Minibinder design notes: nucleotidyl transferase AbiEii/AbiGii toxin family protein

The target is a bacterial nucleotidyl transferase AbiEii/AbiGii toxin family protein, and the binder is an 82-residue minibinder.

Target sequence: MELQKKLVNLCAALNRAGIKYVVVGGCAVILHGYFRTTHDIDLLVEPSLENIRRLKKALYAFLGSDEVFDIRDDDIMRYAVVRFAPESEAIAIDLIGKIGKITFETTTNDIEEVEIEGIKIPVYGLTTLIETKKGVRAKEDLLFLRCKKEYIEREHK
Starting binder sequence: NPDQDRVREIAEEVADEAVARGAELAGYLELRAGRVSLVADYPVSPLDFDELKAAYDSESDGIRVELDKLDDEFMEITVRLA

Folding the sequences together gives this model.
């Protein structure tokens, strides 16, 4: 519920700015009506400098945080996942340029729209979404291991 | 942000040294104020990880560098303001 409100408001801001993106990961599964637990909003984005610079401006307007500008314009080309976790927000936003062979450009034909509160949210159809599981395997393993490490450290306080 | 740039530069320097020893970056970059975390497949031998950790895991000049094994295949490089 709180996550859905933040997702809808984020997507409204991205749509107004004309950002080329699609929602992936746990949020995409939830938007297809499946029960999932997720801790972040995962966005696969078109990785051009124009789109990324416009994305950063939209994120700044949405979040009001200068920390957005710690993301360098080429980070998404250098790293498979750029996780932005501003101190002012309870959620993280993951920016992804490609997942395996899946890029925004190669998958335009399998983008569906889910409408919530008048906001059109681009998500992959299930065929493409299932295929993204291979491309994010390392991310999911790494996030799991990190959460496990943090849980263990909290238990010893 | 000069503090964030400093933290980023050190993190990427340690990652470059790991890559020079045969590691591959898993491609995970996490950004928080005053903190950068990078995750890599660690070097091809356990000795390379121990040498990287001995060389770089430290606290100096207000910067903390941590190298941790996540499992048999991955390490995390974390650099933060101390």
């Amino acid at each position: 519920m709180e996550l859905q409100k933040k997702l809808v408001n984020l997507c409204a801001a991205l749509n107004r700015a004309g950002i080329k993106y699609v929602v992936v990961g746990g949020c995409a599964v939830i938007l297809h009506g499946y029960f999932r637990t997720t801790h972040d909003i995962d966005l696969l984005v078109e990785p051009s400098l124009e789109n990324i610079r416009r994305l950063k401006k939209a994120l700044y307007a949405f979040l009001g945080s200068d920390e957005v500008f710690d993301i360098r314009d080429d980070d998404i080309m250098r790293y498979a996942v750029v996780r932005f976790a501003p101190e002012s927000e309870a959620i993280a936003i993951d920016l992804i340029g490609k997942i395996g062979k899946i890029t925004f450009e190669t998958t335009t034909n399998d983008i569906e729209e889910v409408e919530i509160e008048g906001i059109k949210i681009p998500v992959y159809g299930l065929t493409t979404l299932i295929e993204t599981k291979k491309g994010v395997r390392a991310k999911e393993d790494l996030l799991f291991l990190r959460c496990k490490k943090e849980y263990i450290e909290r238990e010893h306080k | 942000n000069p503090d964030q740039d400093r933290v980023r530069e050190i993190a990427e320097e340690v990652a470059d040294e790991a890559v020079a020893r045969g590691a591959e970056l898993a491609g995970y970059l996490e950004l928080r104020a005053g903190r950068v975390s990078l995750v890599a497949d660690y070097p091809v031998s356990p000795l390379d990880f121990d040498e990287l950790k001995a060389a770089y895991d430290s606290e100096s000049d207000g910067i903390r560098v941590e190298l941790d094994k996540l499992d048999d295949e991955f390490m995390e490089i974390t650099v933060r303001l101390a």

The site on the target combines a charged helical face with the edge of a β-strand. D66, E67, D70, D75 and R78 lie in helices, I71, R72, Y79 and A80 in loops, and V81, V82, R83 and F84 in the strand, which runs out into the loop residues A85 and E87. In the starting design, the binder's helix 1 lies over the charged part: R8 pairs with the target's D75, and E12 with R72 and R78. The binder's strand 1, residues 27 to 32, runs along the target strand and is joined to it by backbone hydrogen bonds from G27, L29 and L31. L38, on strand 2, rests on Y79.

Nothing here has been measured. The structures are predicted, and the effect of each mutation is inferred from how a structure prediction model rates the interface. Each trial is compared with the template, the best design up to that point.

Trial 1. The mutations are A26D, in the loop before strand 1, and R32L, at the end of that strand. The pair is disfavored by the calculation, and the template stays as it is. A26 makes only slight contact with the target's A80 and L142, and D26 keeps just a trace of it at A80. At position 32 both arginine and leucine lie against A85, but the nearby backbone pairing of L31 with A85 is lost. R32L also removes a positive charge near the target's E67 and E87, which may matter, though the trial cannot separate the two mutations.

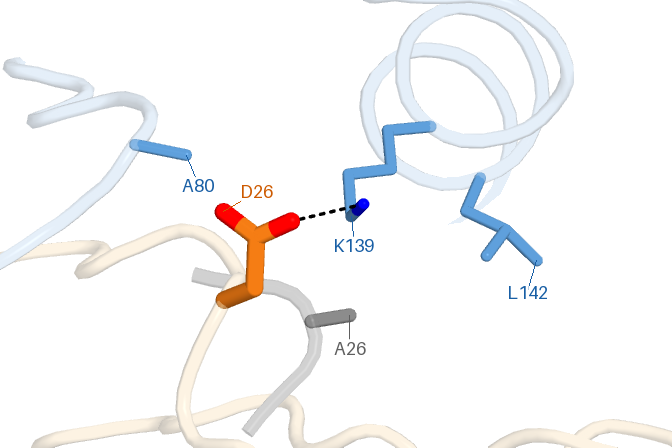
Close-up of A26D, with the old side chain in gray, the new one in orange and the target's A80, K139 and L142 in blue. Each close-up shows one of several predicted models, with close polar atoms joined by dashes; only those that persist from model to model count as bonds in the text.

Trial 2. N1R, at the start of the chain, is combined with A20E on helix 1. Predicted binding is improved, and the double mutant becomes the template. N1 hardly meets the target, whereas R1 lies against D70 and forms a salt bridge with it. A positive side chain plausibly suits this corner, where D66, E67 and D70 cluster. Residue 20 has no steady contact with the target before or after, so the interface offers no role for A20E, but its share is untested.

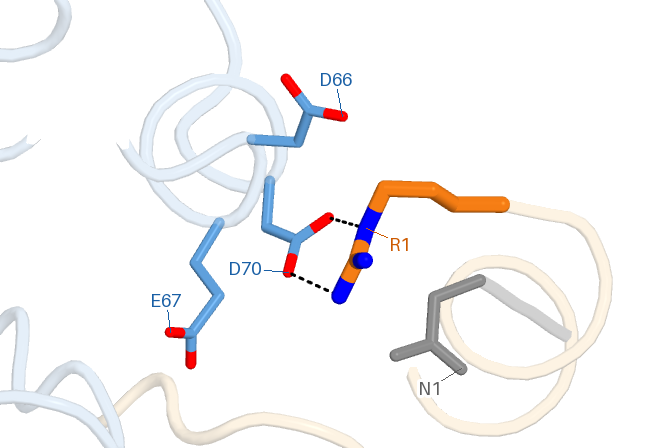
Close-up of N1R with the target's D66, E67 and D70.

Trial 3. Two neighbors on strand 1 change: L29M and E30D. Predicted affinity decreases sharply, and the template is kept. L29 sits among the target's D75, Y79 and V82 and pairs through its backbone with V81 and R83, while E30 lies along R83. With both mutations the model no longer places the binder reliably, so there are no new contacts to interpret. Both replacements are conservative in character, and the contacts do not explain so large a loss.

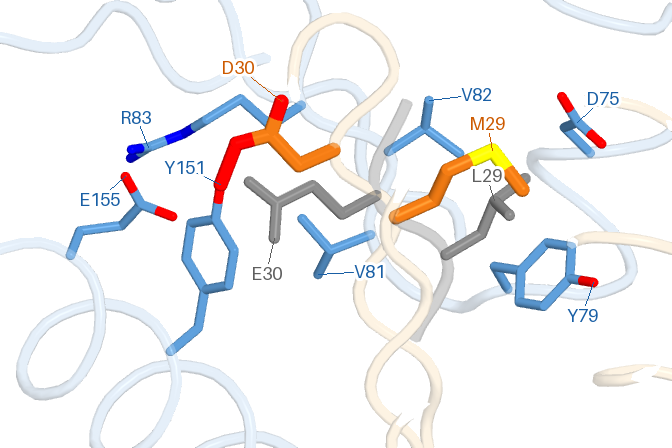
Close-up of L29M and E30D with the target's D75, Y79, V81, V82, R83, Y151 and E155.

Trial 4. This trial joins E12Q on helix 1 to L31V on strand 1. The calculation disfavors it, and the template does not change. E12 has a salt bridge with the target's R78 and a hydrogen bond to Y79; Q12 keeps only the hydrogen bond, as expected of a side chain without charge. V31 leaves I71 for D70 and loses the backbone pairing with A85, and the binder settles in a shifted pose. Either mutation could contribute.

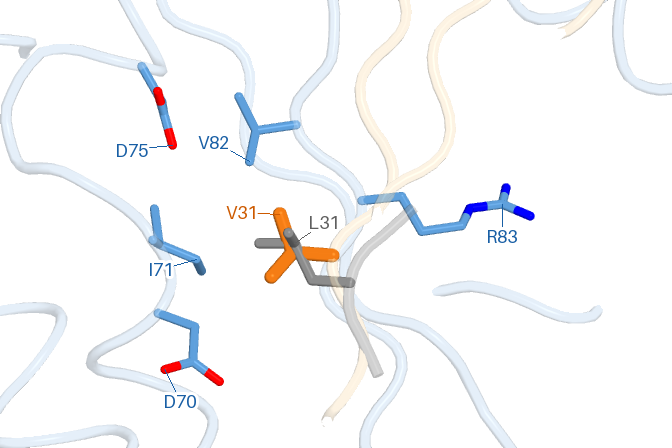
Close-up of L31V with the target's D70, I71, D75, V82 and R83.

Trial 5. G27P and L29R both fall on strand 1. Predicted binding is greatly reduced, so the template stands. G27 pairs through its backbone with the target's A80 and V81, and P27 loses that pairing. R29 still touches Y79 but gives up D75 and V82, and the strand's pairing moves along the target. Proline has no backbone N-H to offer a hydrogen bond, which is a likely part of the problem; the effect of L29R cannot be told apart from it.

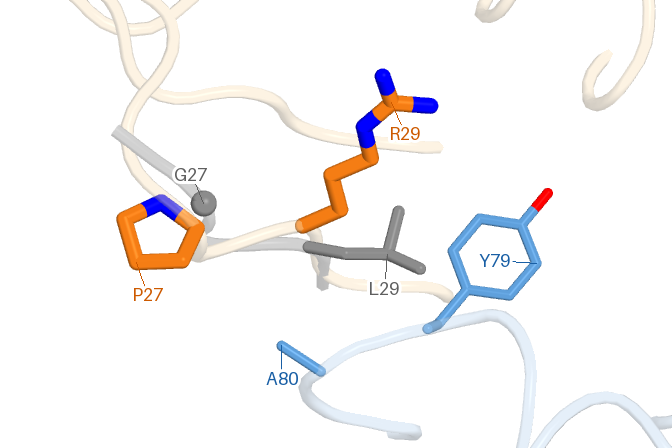
Close-up of L29R and G27P, the old binder laid onto the new pose, with the target's Y79 and A80.

Trial 6. Tryptophan enters twice, as E24W in the loop and G27W at the start of strand 1. The result is strongly disfavored by the calculation, and the template carries on. E24 has a salt bridge with the target's K139, and W24 finds no steady partner. W27 gains contact with Y79 but keeps the backbone pairing only with A80, losing V81, as the whole pose shifts. The bulk of tryptophan probably fits poorly where strand 1 runs so close to the target.

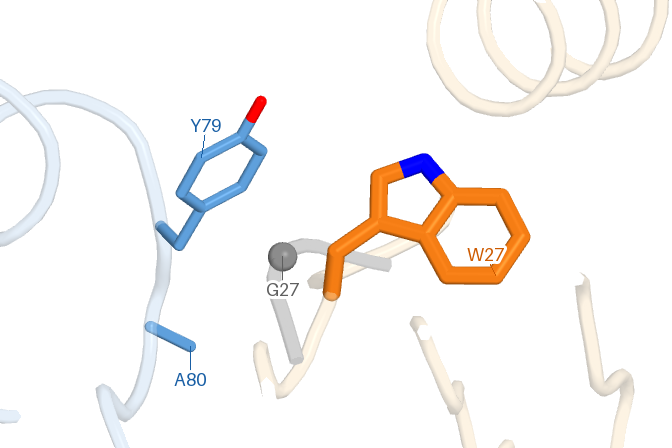
Close-up of G27W with the target's Y79 and A80.

Trial 7. R8Q on helix 1 comes with L70I on strand 4. Predicted affinity decreases, and the template is retained. R8 forms a salt bridge with the target's D75 while also lying against R72. Q8 stays in place but has only a hydrogen bond to D75. Losing the charge pair is a reasonable explanation, since residue 70 has no steady contact with the target in either form.

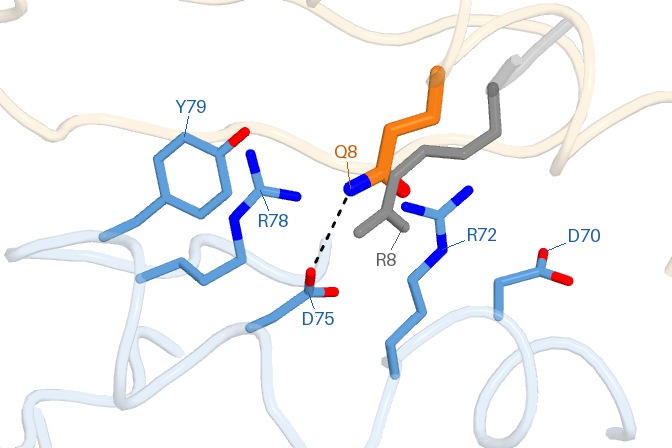
Close-up of R8Q with the target's D70, R72, D75, R78 and Y79.

Trial 8. The mutations are R1E, which reverses the charge gained in trial 2, and L29H on strand 1. Predicted binding drops by a large margin, and the template is unchanged. R1 has its salt bridge with the target's D70, and L29 its place among D75, Y79 and V82. The model gives no dependable placement for the double mutant. A negative E1 would face an acidic patch, and histidine is more polar than leucine; both may hurt, in unknown proportion.

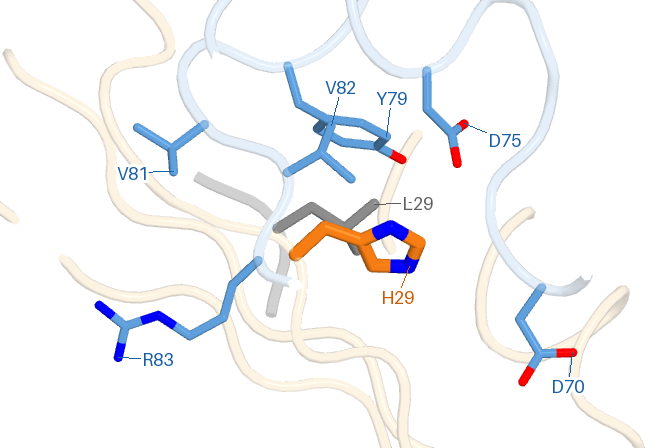
Close-up of L29H with the target's D70, D75, Y79, V81, V82 and R83.

Trial 9. A26V in the loop is paired with L31H on strand 1. The calculation disfavors the pair heavily, leaving the template in place. A26 rests on the target's L142, and V26 retains only a slight touch at A80. H31 still reaches I71, adds D70 and keeps the backbone pairing with R83, but loses the one with A85. That loss of strand pairing is a possible cause, with the share of A26V unresolved.

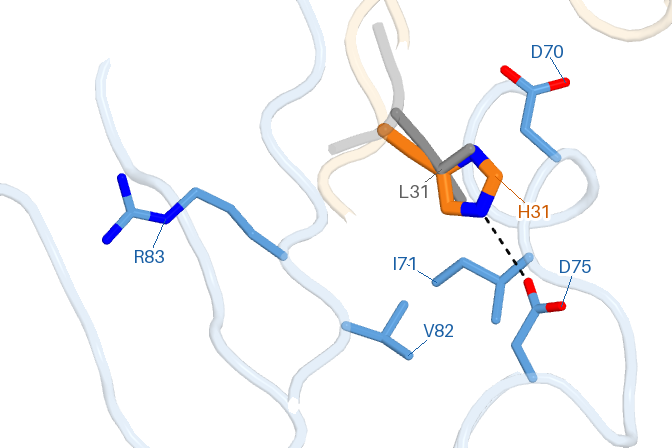
Close-up of L31H with the target's D70, I71, D75, V82 and R83.

Trial 10. A26D returns, now with L38I on strand 2. This combination is favored by the calculation and becomes the new template. D26 gives up the contact with the target's L142, and I38 stays against Y79 as L38 did. Elsewhere, D16 gains a salt bridge with R78, while D5 loses one with R72. The direct contacts of the two mutated residues do not account for the gain, and neither mutation can be credited alone.

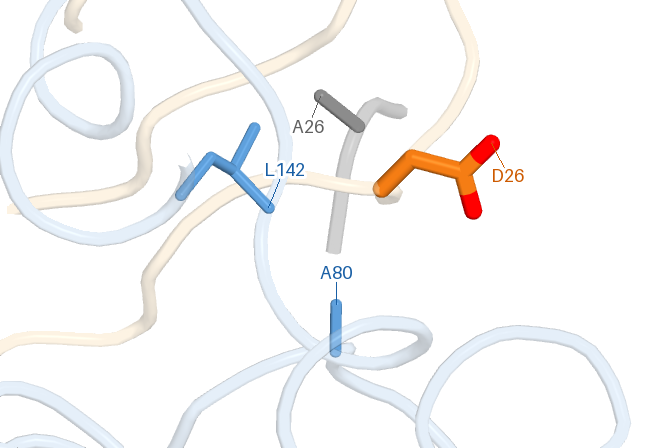
Close-up of A26D with the target's A80 and L142.

Trial 11. R32L is tried again, this time with D48S in a loop. Predicted affinity decreases, and the template remains. As before, leucine lies on the target's A85 just as arginine does, so the contact itself says little. Residue 48 has no steady contact in either form. Loss of positive charge near E67 and E87 again fits the result.

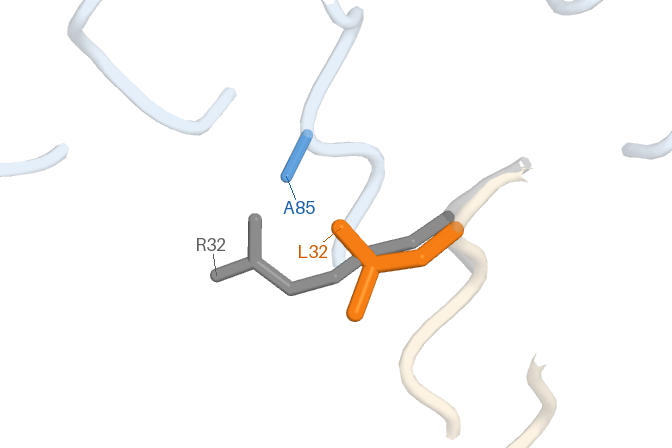
Close-up of R32L with the target's A85.

Trial 12. Two aromatic residues go into strand 1, E30Y and L31F. Predicted binding is much reduced, and the template holds. Y30 lies on the target's R83 and A85, and F31 spreads over D70, I71, V82 and F84, so both touch more than their predecessors. Even so, F31 loses the backbone pairing with A85. The larger side chains may disturb the strand's fit, and added contact evidently does not compensate in the prediction.

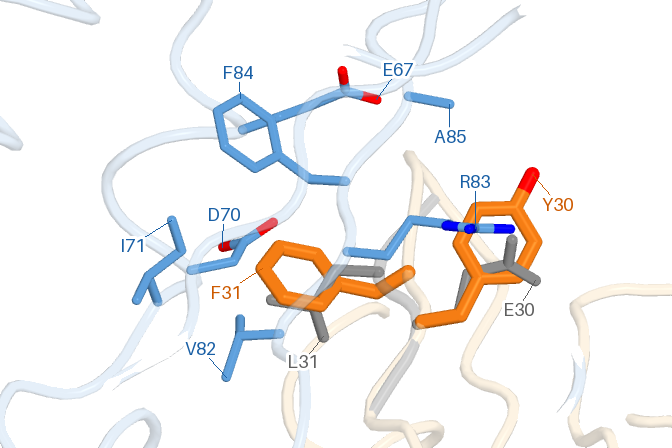
Close-up of L31F and E30Y with the target's E67, D70, I71, V82, R83, F84 and A85.

Trial 13. Y28E and R32L change two positions on strand 1. The calculation disfavors them strongly, and the template is not replaced. Y28 lies on the target's V81 and R32 on A85, but the double mutant has no reliable predicted placement, so its contacts cannot be read. This trial alone does not show which mutation matters more.

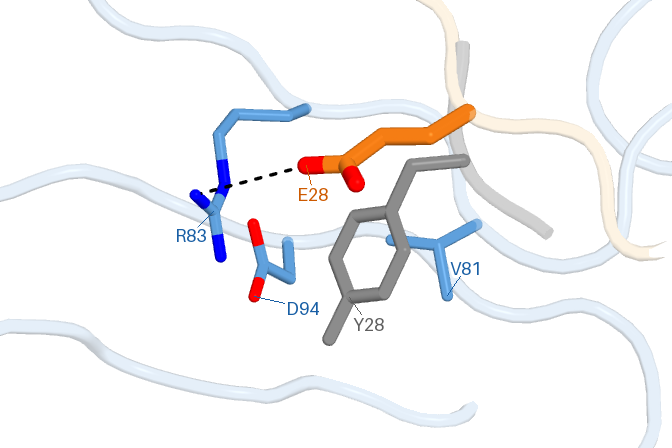
Close-up of Y28E with the target's V81, R83 and D94.

Trial 14. Y28E appears again, with A33S in the loop after strand 1. Predicted binding is essentially unchanged, and the template is kept. E28 still lies on the target's V81 and adds a salt bridge with R83, a sensible pairing of opposite charges. A33 has a backbone hydrogen bond to E67, which S33 loses. The gain and the loss may offset each other.

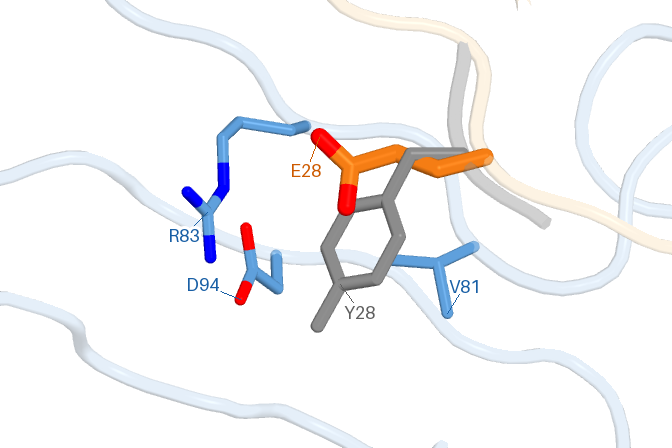
Close-up of Y28E with the target's V81, R83 and D94.

Trial 15. G27A on strand 1 is combined with I38F on strand 2. Predicted affinity falls steeply, and the template stays. A27 keeps both backbone hydrogen bonds, to the target's A80 and V81, and also touches Y79. F38, however, loses its hold on Y79, and E12 and D16 lose salt bridges with R72 and R78. Phenylalanine may be too large for position 38, but G27A is not cleared.

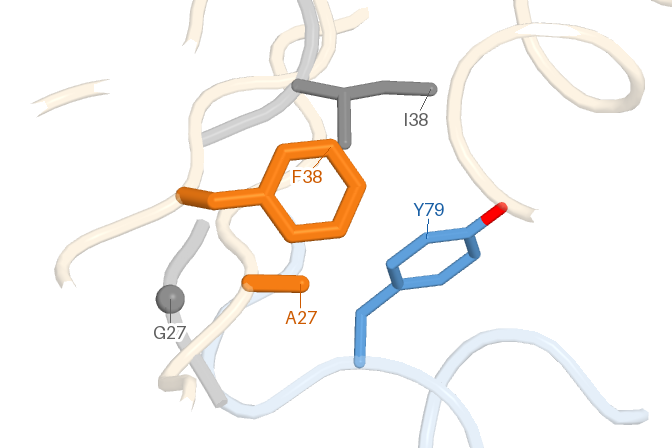
Close-up of G27A and I38F with the target's Y79.

Trial 16. R32D and A33S sit side by side at the end of strand 1. The calculation disfavors the pair by a wide margin, and the template is unchanged. D32 leaves A85 and brings a negative charge close to the target's E67 and E87, so repulsion is the likely cause. S33 still hydrogen-bonds to E67, and the same mutation accompanies no net change in trial 14.

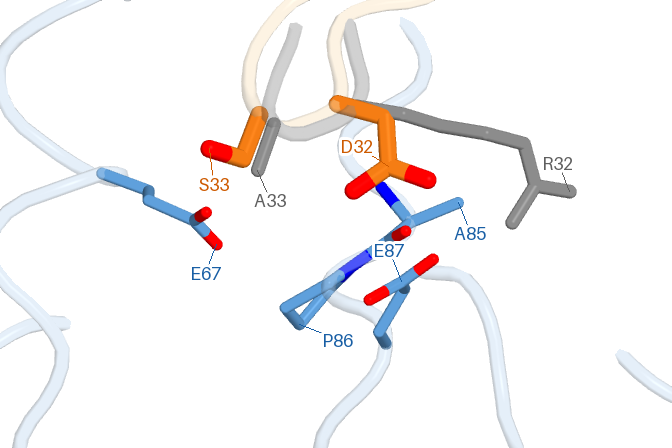
Close-up of R32D and A33S with the target's E67, A85, P86 and E87.

The best design is therefore the template from trial 10, which carries N1R, A20E, A26D and L38I. Its predicted binding is far better than that of the starting design.

Final binder sequence: RPDQDRVREIAEEVADEAVERGAELDGYLELRAGRVSIVADYPVSPLDFDELKAAYDSESDGIRVELDKLDDEFMEITVRLA

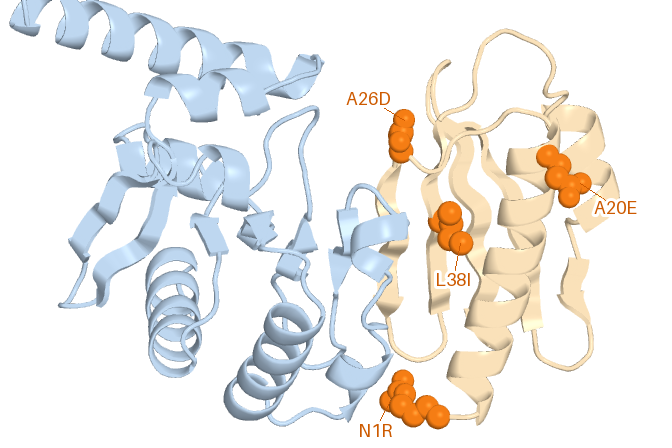
The whole final complex, with the target in pale blue, the binder in pale orange and the side chains that differ from the start as orange spheres.

What this target wants from a binder

The predictions favor a strand that pairs closely with the target's edge strand, flanked by a helix whose charges match those opposite. On strand 1, position 27 is best left as glycine: proline, tryptophan and alanine all come with large predicted losses, though always beside another mutation. Leucine is the safest choice at 29, where methionine, arginine and histidine fare badly in pairs, and at 31, where valine, histidine and phenylalanine each lose the backbone pairing with A85. Position 28 is more tolerant, accepting tyrosine or glutamate.

Charge should follow the target's own. Positive side chains suit position 1, facing D70, position 8, facing D75, and position 32, near E67 and E87; a negative one at 32 looks especially poor. Acidic residues at 12 and 16 suit R72 and R78. At position 38, a medium-sized aliphatic side chain such as isoleucine or leucine fits against Y79, while phenylalanine is doubtful. Aspartate at 26 is acceptable in the best design, but its own contribution remains open. Above all, the predictions advise against trading strand pairing or matched charges for extra bulk.